Side-chain swaps in a minibinder against threonylcarbamoyl-AMP synthase

The target is threonylcarbamoyl-AMP synthase from Ruminobacter: MDNTDNLQKAVNVLKRGGVIAYPTESVFGIGCNPADVKALARILELKKRNPNKGLIIVAADYEQVLPYIDVSRLTEISHELMSKYWPGPYTLVLPASPSLPELLTGGRTSIAIRVSACQAVKELCKAYGGAVVSTSCNISGENSLDSYDAVVSGFADKLDYIVCGKTEGRSQPSVIIDGLTAEVLRGKVTNG

The starting design is a 64-residue minibinder: MAKSFQERYYEKNLGKYEKAYEKLKKEFERKIARGEIPEDAILKFFIALEKFIKKMRKRRRRRR

Computed backbone of the complex, before any changes:
């Protein structure tokens, strides 16, 4: 199956409310349409994930971010962080749009979002035409999976499609930064 | 047909995006009047916001 068919199958699944796995910077992610409450619930159930944690979303560009954030609450610090770190392996926690599903935000008024530099993520989001949920491909408390074969072996009967591809081999998950304060919430910023 | 999340969001929130756009535009005008150059990051966001507003306005007009 070539890459074009691979992406089109994933896009069709996303559009009909399905759940996919796809390669990201470090591990495979599980994703869906971020606005699809049934798909969000399905991801949380299959991962046995606490719904209060919420889910990260990934995007190919700023336009795909805009529906998910409350632009009226962005600050100068927010804009500096977006420019400094995006596109890249950096997730910003930003003010959420007021109508987002609670399963997406974990009940908070914030949203965790990344404009990714990972080619596989960019291609998926461009083909889909929007941001996609990104959470690690694992049952909570278990190791995340970073190869296509491992994901097929462990998750094929739980997902509607698995995008064939390789991660970019990053050894750490994305760095998470508070988009209003610049406080690092997870990981370490390495390039000074 | 049921409205998508983005269609419902457009209807509820176009005014917020327009207000943010006008606020940034006024800040740019004030900076330029003081001889300052707007930061590249904010300009990128402003351009993305303008494109997004144009798309939302087109969708609203189609529904009339």
């Amino acid at each position: 199956m070539d890459n074009t068919d691979n992406l089109q199958k994933a896009v069709n699944v996303l559009k009909r409310g399905g759940v996919i796995a796809y390669p990201t910077e470090s591990v495979f992610g599980i994703g869906c349409n971020p606005a699809d409450v049934k798909a969000l619930a399905r991801i949380l159930e299959l991962k046995k994930r606490n719904p209060n944690k919420g889910l990260i979303i990934v995007a190919a560009d700023y336009e795909q971010v805009l529906p998910y954030i409350d632009v009226s609450r962005l600050t100068e610090i927010s804009h500096e962080l977006m420019s400094k770190y995006w596109p890249g392996p950096y997730t910003l926690v930003l003010p959420a749009s007021p109508s987002l599903p609670e399963l997406l935000t974990g009940g908070r008024t914030s949203i965790a979002i990344r404009v990714s530099a990972c080619q596989a993520v960019k291609e998926l989001c461009k083909a889909y035409g929007g941001a996609v949920v990104s959470t690690s491909c694992n049952i909570s408390g278990e190791n995340s999976l970073d190869s296509y074969d491992a994901v097929v072996s462990g998750f094929a009967d739980k997902l509607d499609y698995i995008v064939c591809g390789k991660t970019e081999g990053r050894s750490q998950p994305s760095v998470i930064i508070d988009g209003l304060t610049a406080e690092v919430l997870r990981g370490k910023v390495t390039n000074g | 047909m049921a409205k998508s999340f983005q269609e419902r969001y457009y209807e509820k929130n176009l005014g917020k995006y327009e207000k943010a756009y006008e606020k940034l535009k006024k800040e740019f005008e004030r900076k330029i009047a003081r001889g300052e150059i707007p930061e590249d990051a904010i300009l990128k966001f402003f351009i993305a916001l303008e494109k997004f507003i144009k798309k939302m306005r087109k969708r609203r007009r189609r529904r009339r």

The site spans the target's largely helical stretch from Tyr62 to Ser83, with nearby loop residues Ala35 and Ser97 to Pro101. Every structure and binding effect described here is a computational prediction rather than a measurement. Each candidate is built on the best design so far, called the baseline, and residues belong to the binder unless assigned to the target.

The first candidate has isoleucine in place of Phe5 and proline in place of both Phe45 and Ala48. The starting design has no reliable placement on the target, so these residues have no known contacts. Judged against that baseline, the swaps confer diminished predicted binding. The candidate also lacks a dependable placement, and two prolines probably disrupt its second helix.

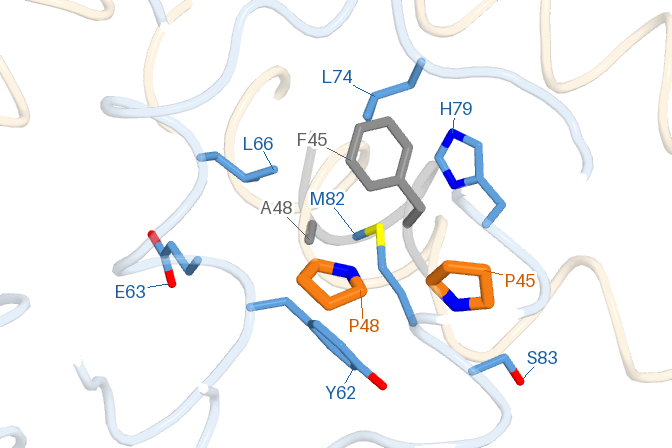
Proline in place of Phe45 and Ala48, shown with target Tyr62, Leu66 and Met82, with old side chains gray, new ones orange and target residues blue. Dashes in these pictures mark polar contacts in a single prediction; the text counts only contacts that most of the models share.

Again from the unplaced starting design, the next candidate has proline in place of loop residue Glu39 and methionine in place of Phe45. In the model it looks like an improvement, and it becomes the baseline. Pro39 rests against target His79, while Met45 meets target Tyr62, Leu74 and Met82. Flexible methionine may suit this hydrophobic patch and proline may steady the loop, though their effects cannot be separated.

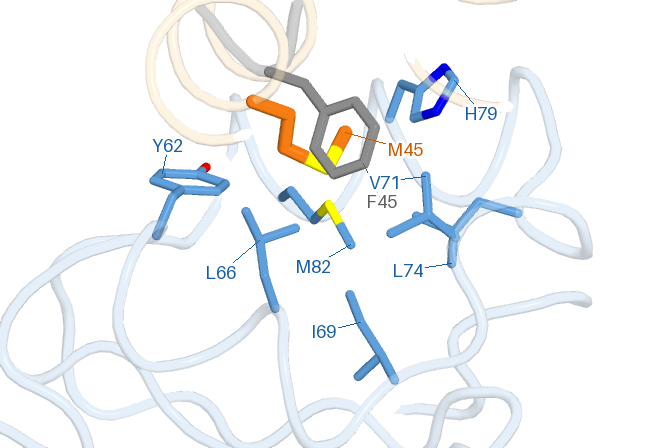
Methionine in place of Phe45, shown with target Tyr62, Leu74 and Met82.

The third candidate has phenylalanine in place of Tyr17, valine in place of Ala20 and asparagine in place of Leu49. Tyr17 hydrogen-bonds to the backbone of target Leu66, Ala20 lies against target Val71, and Leu49 contacts target Leu66. Relative to the baseline, it is predicted to bind far worse. No credible placement remains, whether through the missing hydroxyl, crowding at position 20 or a polar amide against a hydrophobic surface.

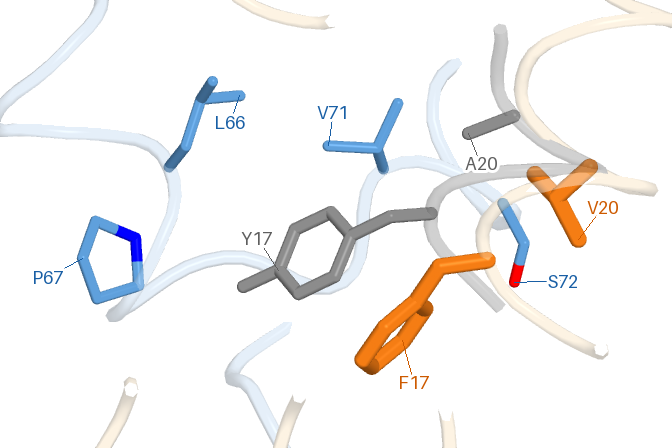
Phenylalanine in place of Tyr17 and valine in place of Ala20, overlaid on the earlier design's pose with target Leu66 and Val71.

Next come aspartate in place of Ala41, glutamine in place of Lys51 and tyrosine in place of Phe52. Ala41 nestles among target Tyr62, His79 and Met82, with a backbone hydrogen bond to target Ser83. Lys51 grazes target Glu63, and Phe52 has no steady partner. These swaps confer greatly diminished predicted binding. The binder no longer docks convincingly, plausibly because a carboxylate is costly to bury at position 41.

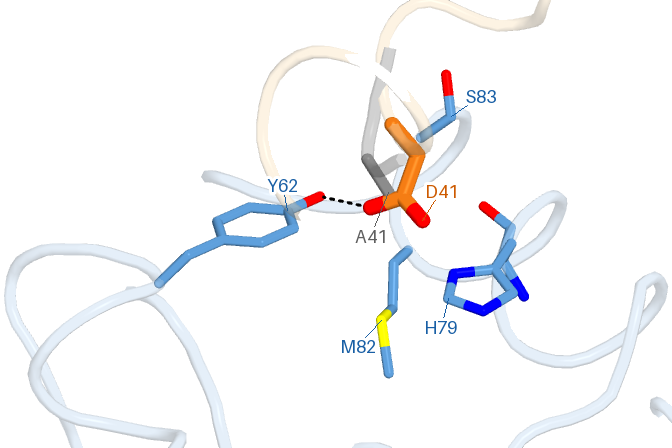
Aspartate in place of Ala41, shown with target Tyr62, His79, Met82 and Ser83.

The fifth candidate has arginine in place of Asn13, lysine in place of Asp40 and glycine in place of Ala41. Asn13 makes no lasting contact, whereas Asp40, like the closely packed Ala41, bonds through its backbone to target Ser83. The modelled mutant looks like an improvement, and all three swaps carry forward. Arg13 hydrogen-bonds to target Ser97, while Lys40 and Gly41 only brush the surface. Ala48 shifts from target Glu63 to Tyr62 and Leu49 reaches target Val71, although Pro39 and Met45 each lose a contact. Arginine's reach may help, but so may this rearrangement.

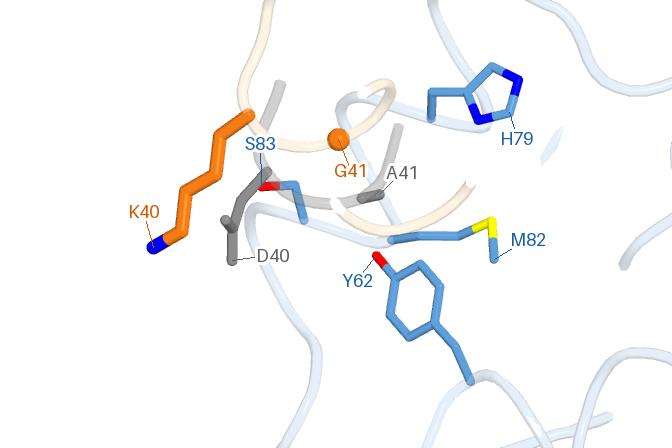
Glycine in place of Ala41 and lysine in place of Asp40, shown with target His79 and Ser83.

The sixth has leucine in place of Arg13, tyrosine in place of Lys31 and methionine in place of Ala48. The old residues respectively bond to target Ser97, skim target Glu76 and lie against target Tyr62. Relative to the baseline, its expected binding is far worse. Its placement becomes uncertain, perhaps because two positive charges are removed or because methionine needs more room than alanine.

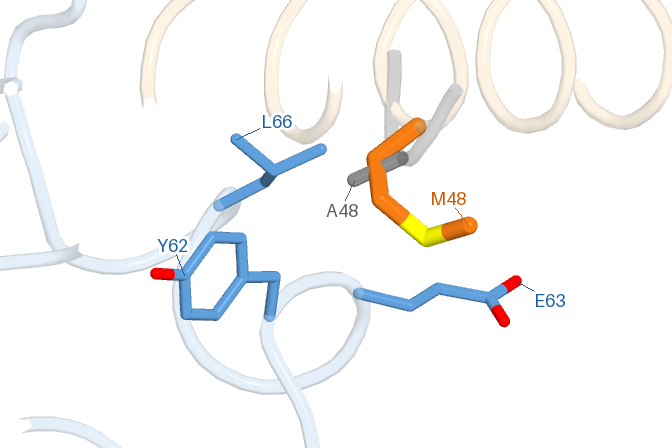
Methionine in place of Ala48, shown with target Tyr62, Glu63 and Leu66.

The seventh has serine in place of Leu49, valine in place of Phe52 and tyrosine in place of Lys55. In the current baseline, Leu49 covers target Leu66 and Val71, Phe52 covers target Leu66 and Pro67, and Lys55 forms a salt bridge with target Glu63. The swaps confer sharply diminished computed binding. No trustworthy pose survives, probably because hydrophobic cover and a charge pair are lost together.

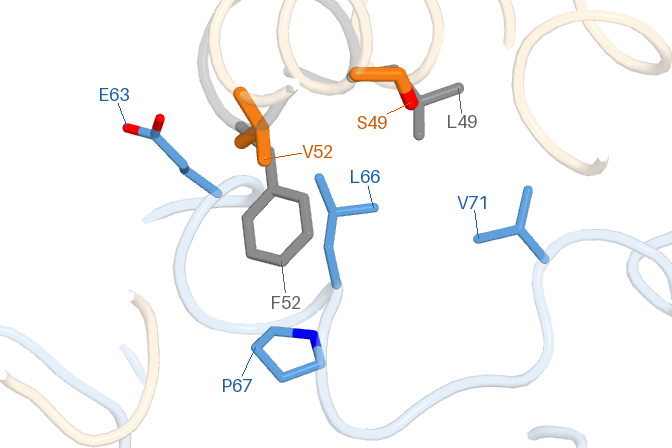
Valine in place of Phe52 and serine in place of Leu49, shown with target Leu66, Pro67 and Val71.

Another candidate has leucine in place of Ile42, isoleucine in place of Phe46 and arginine in place of Lys51. Ile42 contacts target His79, Phe46 has no regular partner, and Lys51 leans on target Glu63. The prediction looks like an improvement, and this becomes the baseline. Leu42 keeps the same contact, Ile46 stays clear, and Arg51 makes only a glancing touch. The gain may be indirect, since Pro39 now meets target Glu80 and the backbones of Lys40 and Gly41 bond to target Ser83.

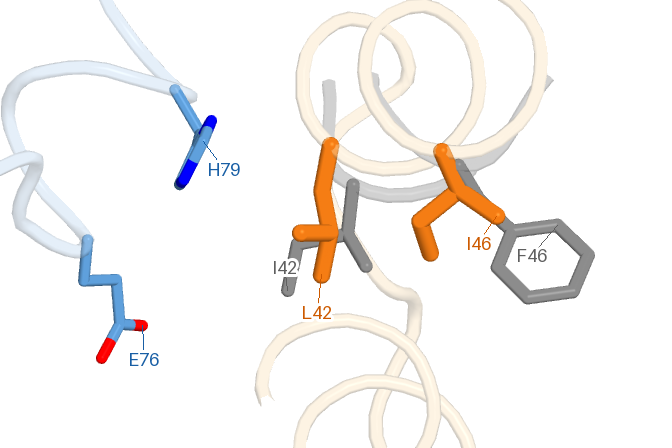
Leucine in place of Ile42 and isoleucine in place of Phe46, shown with target Glu76 and His79.

The ninth has glutamine in place of Lys23, arginine in place of Leu42 and histidine in place of Phe52. Lys23 bonds to the backbone of target Ser72, Leu42 touches target His79, and Phe52 spans target Glu63, Leu66 and Pro67. Relative to the baseline, it is predicted to bind worse. Gln23 disengages, Arg42 adds a salt bridge to target Glu76, and His52 hydrogen-bonds to target Glu63 but leaves Pro67. The new polar bonds may not repay the loss of hydrophobic character.

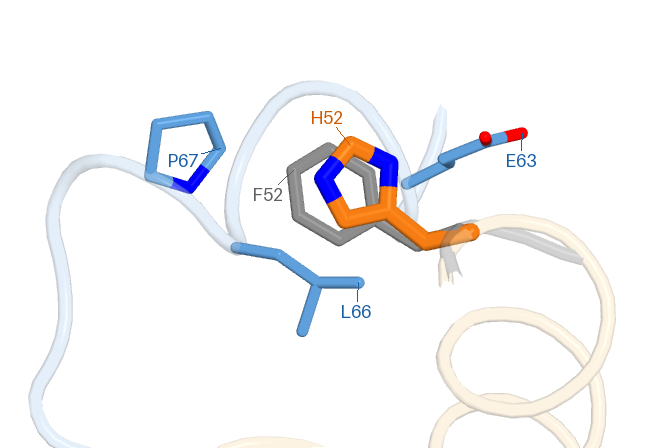
Histidine in place of Phe52, shown with target Glu63, Leu66 and Pro67.

The tenth has glutamate in place of Lys12, alanine in place of Gly41 and valine in place of Leu42. Lys12 has no steady contact, the Gly41 backbone bonds to target Ser83, and Leu42 meets target His79. The swaps confer essentially no change in predicted binding, and the baseline stands. Glu12 stays free, Val42 keeps the contact, and Ala41 adds packing on target Tyr62, His79, Met82 and Ser83. Leu24 and Met45 lose target His79, however, so gains and losses may cancel.

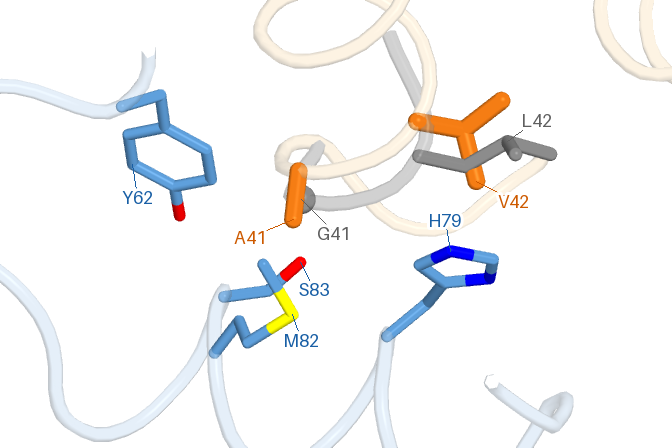
Alanine in place of Gly41 and valine in place of Leu42, shown with target Tyr62, His79, Met82 and Ser83.

A single swap follows, arginine in place of Lys23, the residue bonded to the backbone of target Ser72. The modelled result looks like a wash and is not retained. Arg23 only grazes that serine, suggesting that the hydrogen bond contributes little.

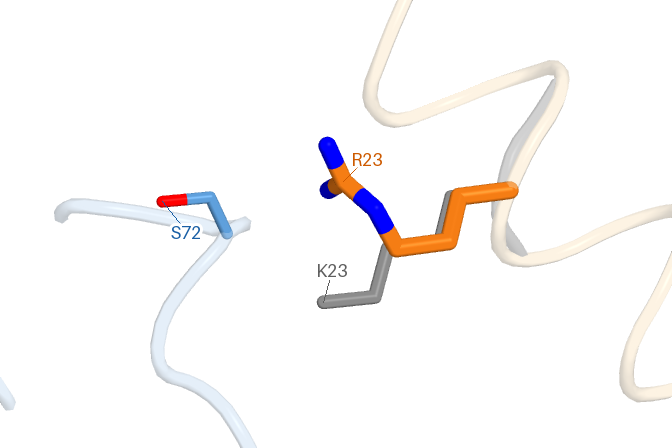
Arginine in place of Lys23, shown with target Ser72.

The twelfth candidate has phenylalanine in place of Leu24, which lies against target His79. Relative to the baseline, it is expected to bind better, and it is adopted. Phe24 reaches both target Leu74 and His79, while Tyr17 gains contact with target Val71. The gain belongs to this one swap, whose larger ring probably fills space that leucine leaves open.

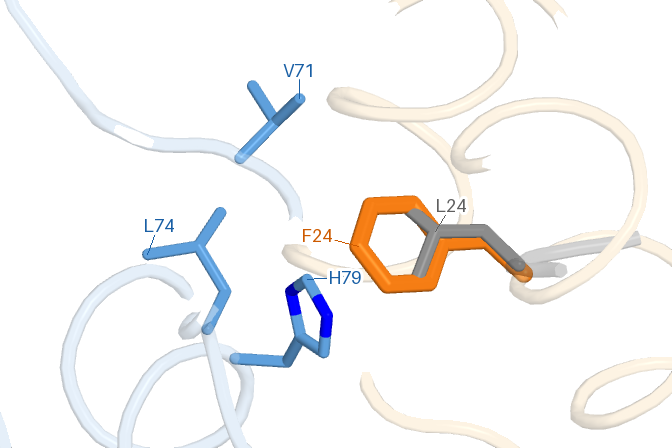
Phenylalanine in place of Leu24, shown with target Val71, Leu74 and His79.

The thirteenth restores three starting residues, with asparagine in place of Arg13, glutamate in place of Pro39 and lysine in place of Arg51. Arg13 now bonds to the backbone of target Pro67, Pro39 rests on target Glu80, and Arg51 brushes target Glu63. The swaps confer diminished predicted binding. Asn13 has no steady partner, and Lys51 stays marginal. Glu39 touches target His79 and bonds to target Ser83, but sits close to the like charge of target Glu80. That repulsion and the lost arginine bond may outweigh the additions, including Tyr9 against target Ser97.

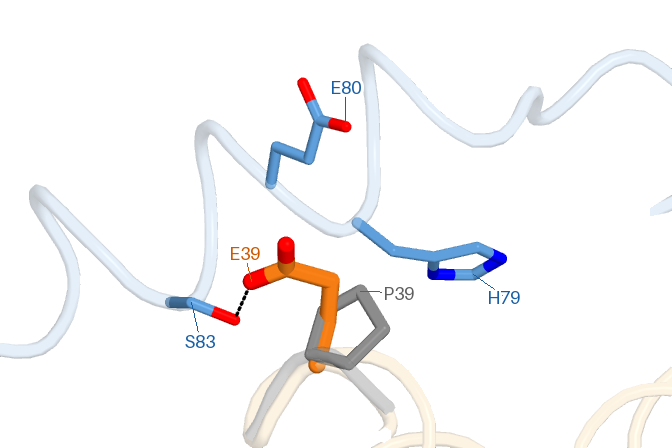
Glutamate in place of Pro39, shown with target His79, Glu80 and Ser83.

Next is tyrosine in place of Lys31, which in this baseline forms a salt bridge with target Glu76. In the model, the mutant looks like a large step backward. Tyr31 scarcely reaches target Glu76 and Glu80, suggesting that this acidic edge favors a positive charge. The same swap may have contributed to the sixth candidate's predicted decline.

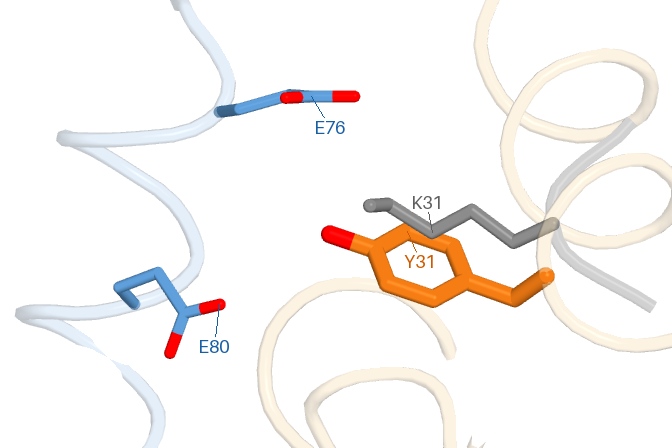
Tyrosine in place of Lys31, shown with target Glu76 and Glu80.

The fifteenth has proline in place of Gln6, valine in place of Lys16 and methionine in place of Lys44. Gln6 has no stable contact, Lys16 skims target Asp70, Val71 and Pro98, and Lys44 lies along target Tyr62. Relative to the baseline, it is predicted to bind better, and the swaps are kept. Pro6 settles against target Pro67 and Tyr68, Val16 grazes target Val71, and Met44 retains target Tyr62. Phe5 also gains target Leu100, and Arg13 gains target Pro98. Broader nonpolar contact is a likely cause, although no swap is isolated.

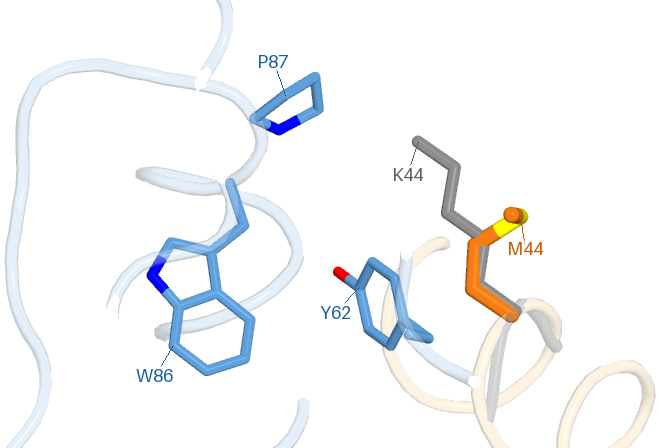
Methionine in place of Lys44, shown with target Tyr62, Trp86 and Pro87.

This candidate is the best overall, with a confidently modelled interface and far better predicted binding than the start: MAKSFPERYYEKRLGVYEKAYEKFKKEFERKIARGEIPPKGLLMMIIALERFIKKMRKRRRRRR

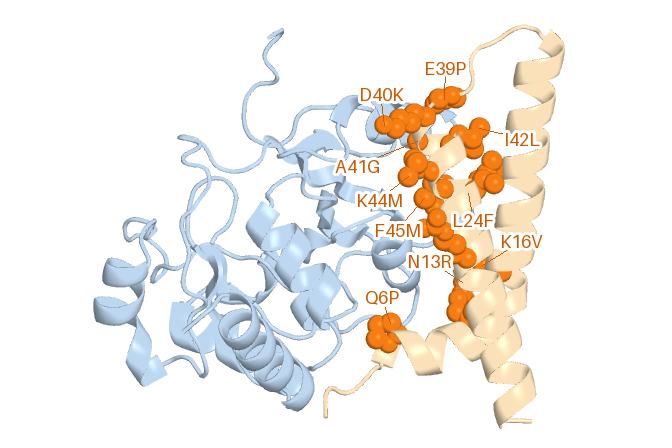
The whole final complex, with the target pale blue, the binder pale orange and side chains that differ from the start as orange spheres.

The predictions favor hydrophobic cover over target Tyr62, Leu66, Val71, Leu74, His79 and Met82. It comes from an aromatic ring at position 24, methionines at 44 and 45, Leu42, Leu49 and Phe52, with small residues at 20, 41 and 48. Tyr17 adds a hydroxyl for the backbone of target Leu66, and the backbone at 40 and 41 engages target Ser83. Phe5, Pro6, Tyr9, Tyr10 and Arg13 extend the interface over target Pro67 and the loop around Pro98.

At the acidic margins, the predictions favor Lys55 near target Glu63 and Lys31 near target Glu76, although the latter is not a steady contact in the final model. They disfavor tyrosine at 31, prolines within the second helix, acids at 39 or 41, and polar or smaller residues at 49 and 52. Of these preferences, only phenylalanine at 24 and lysine over tyrosine at 31 rest on single swaps, and the others are inferred from contacts and grouped changes.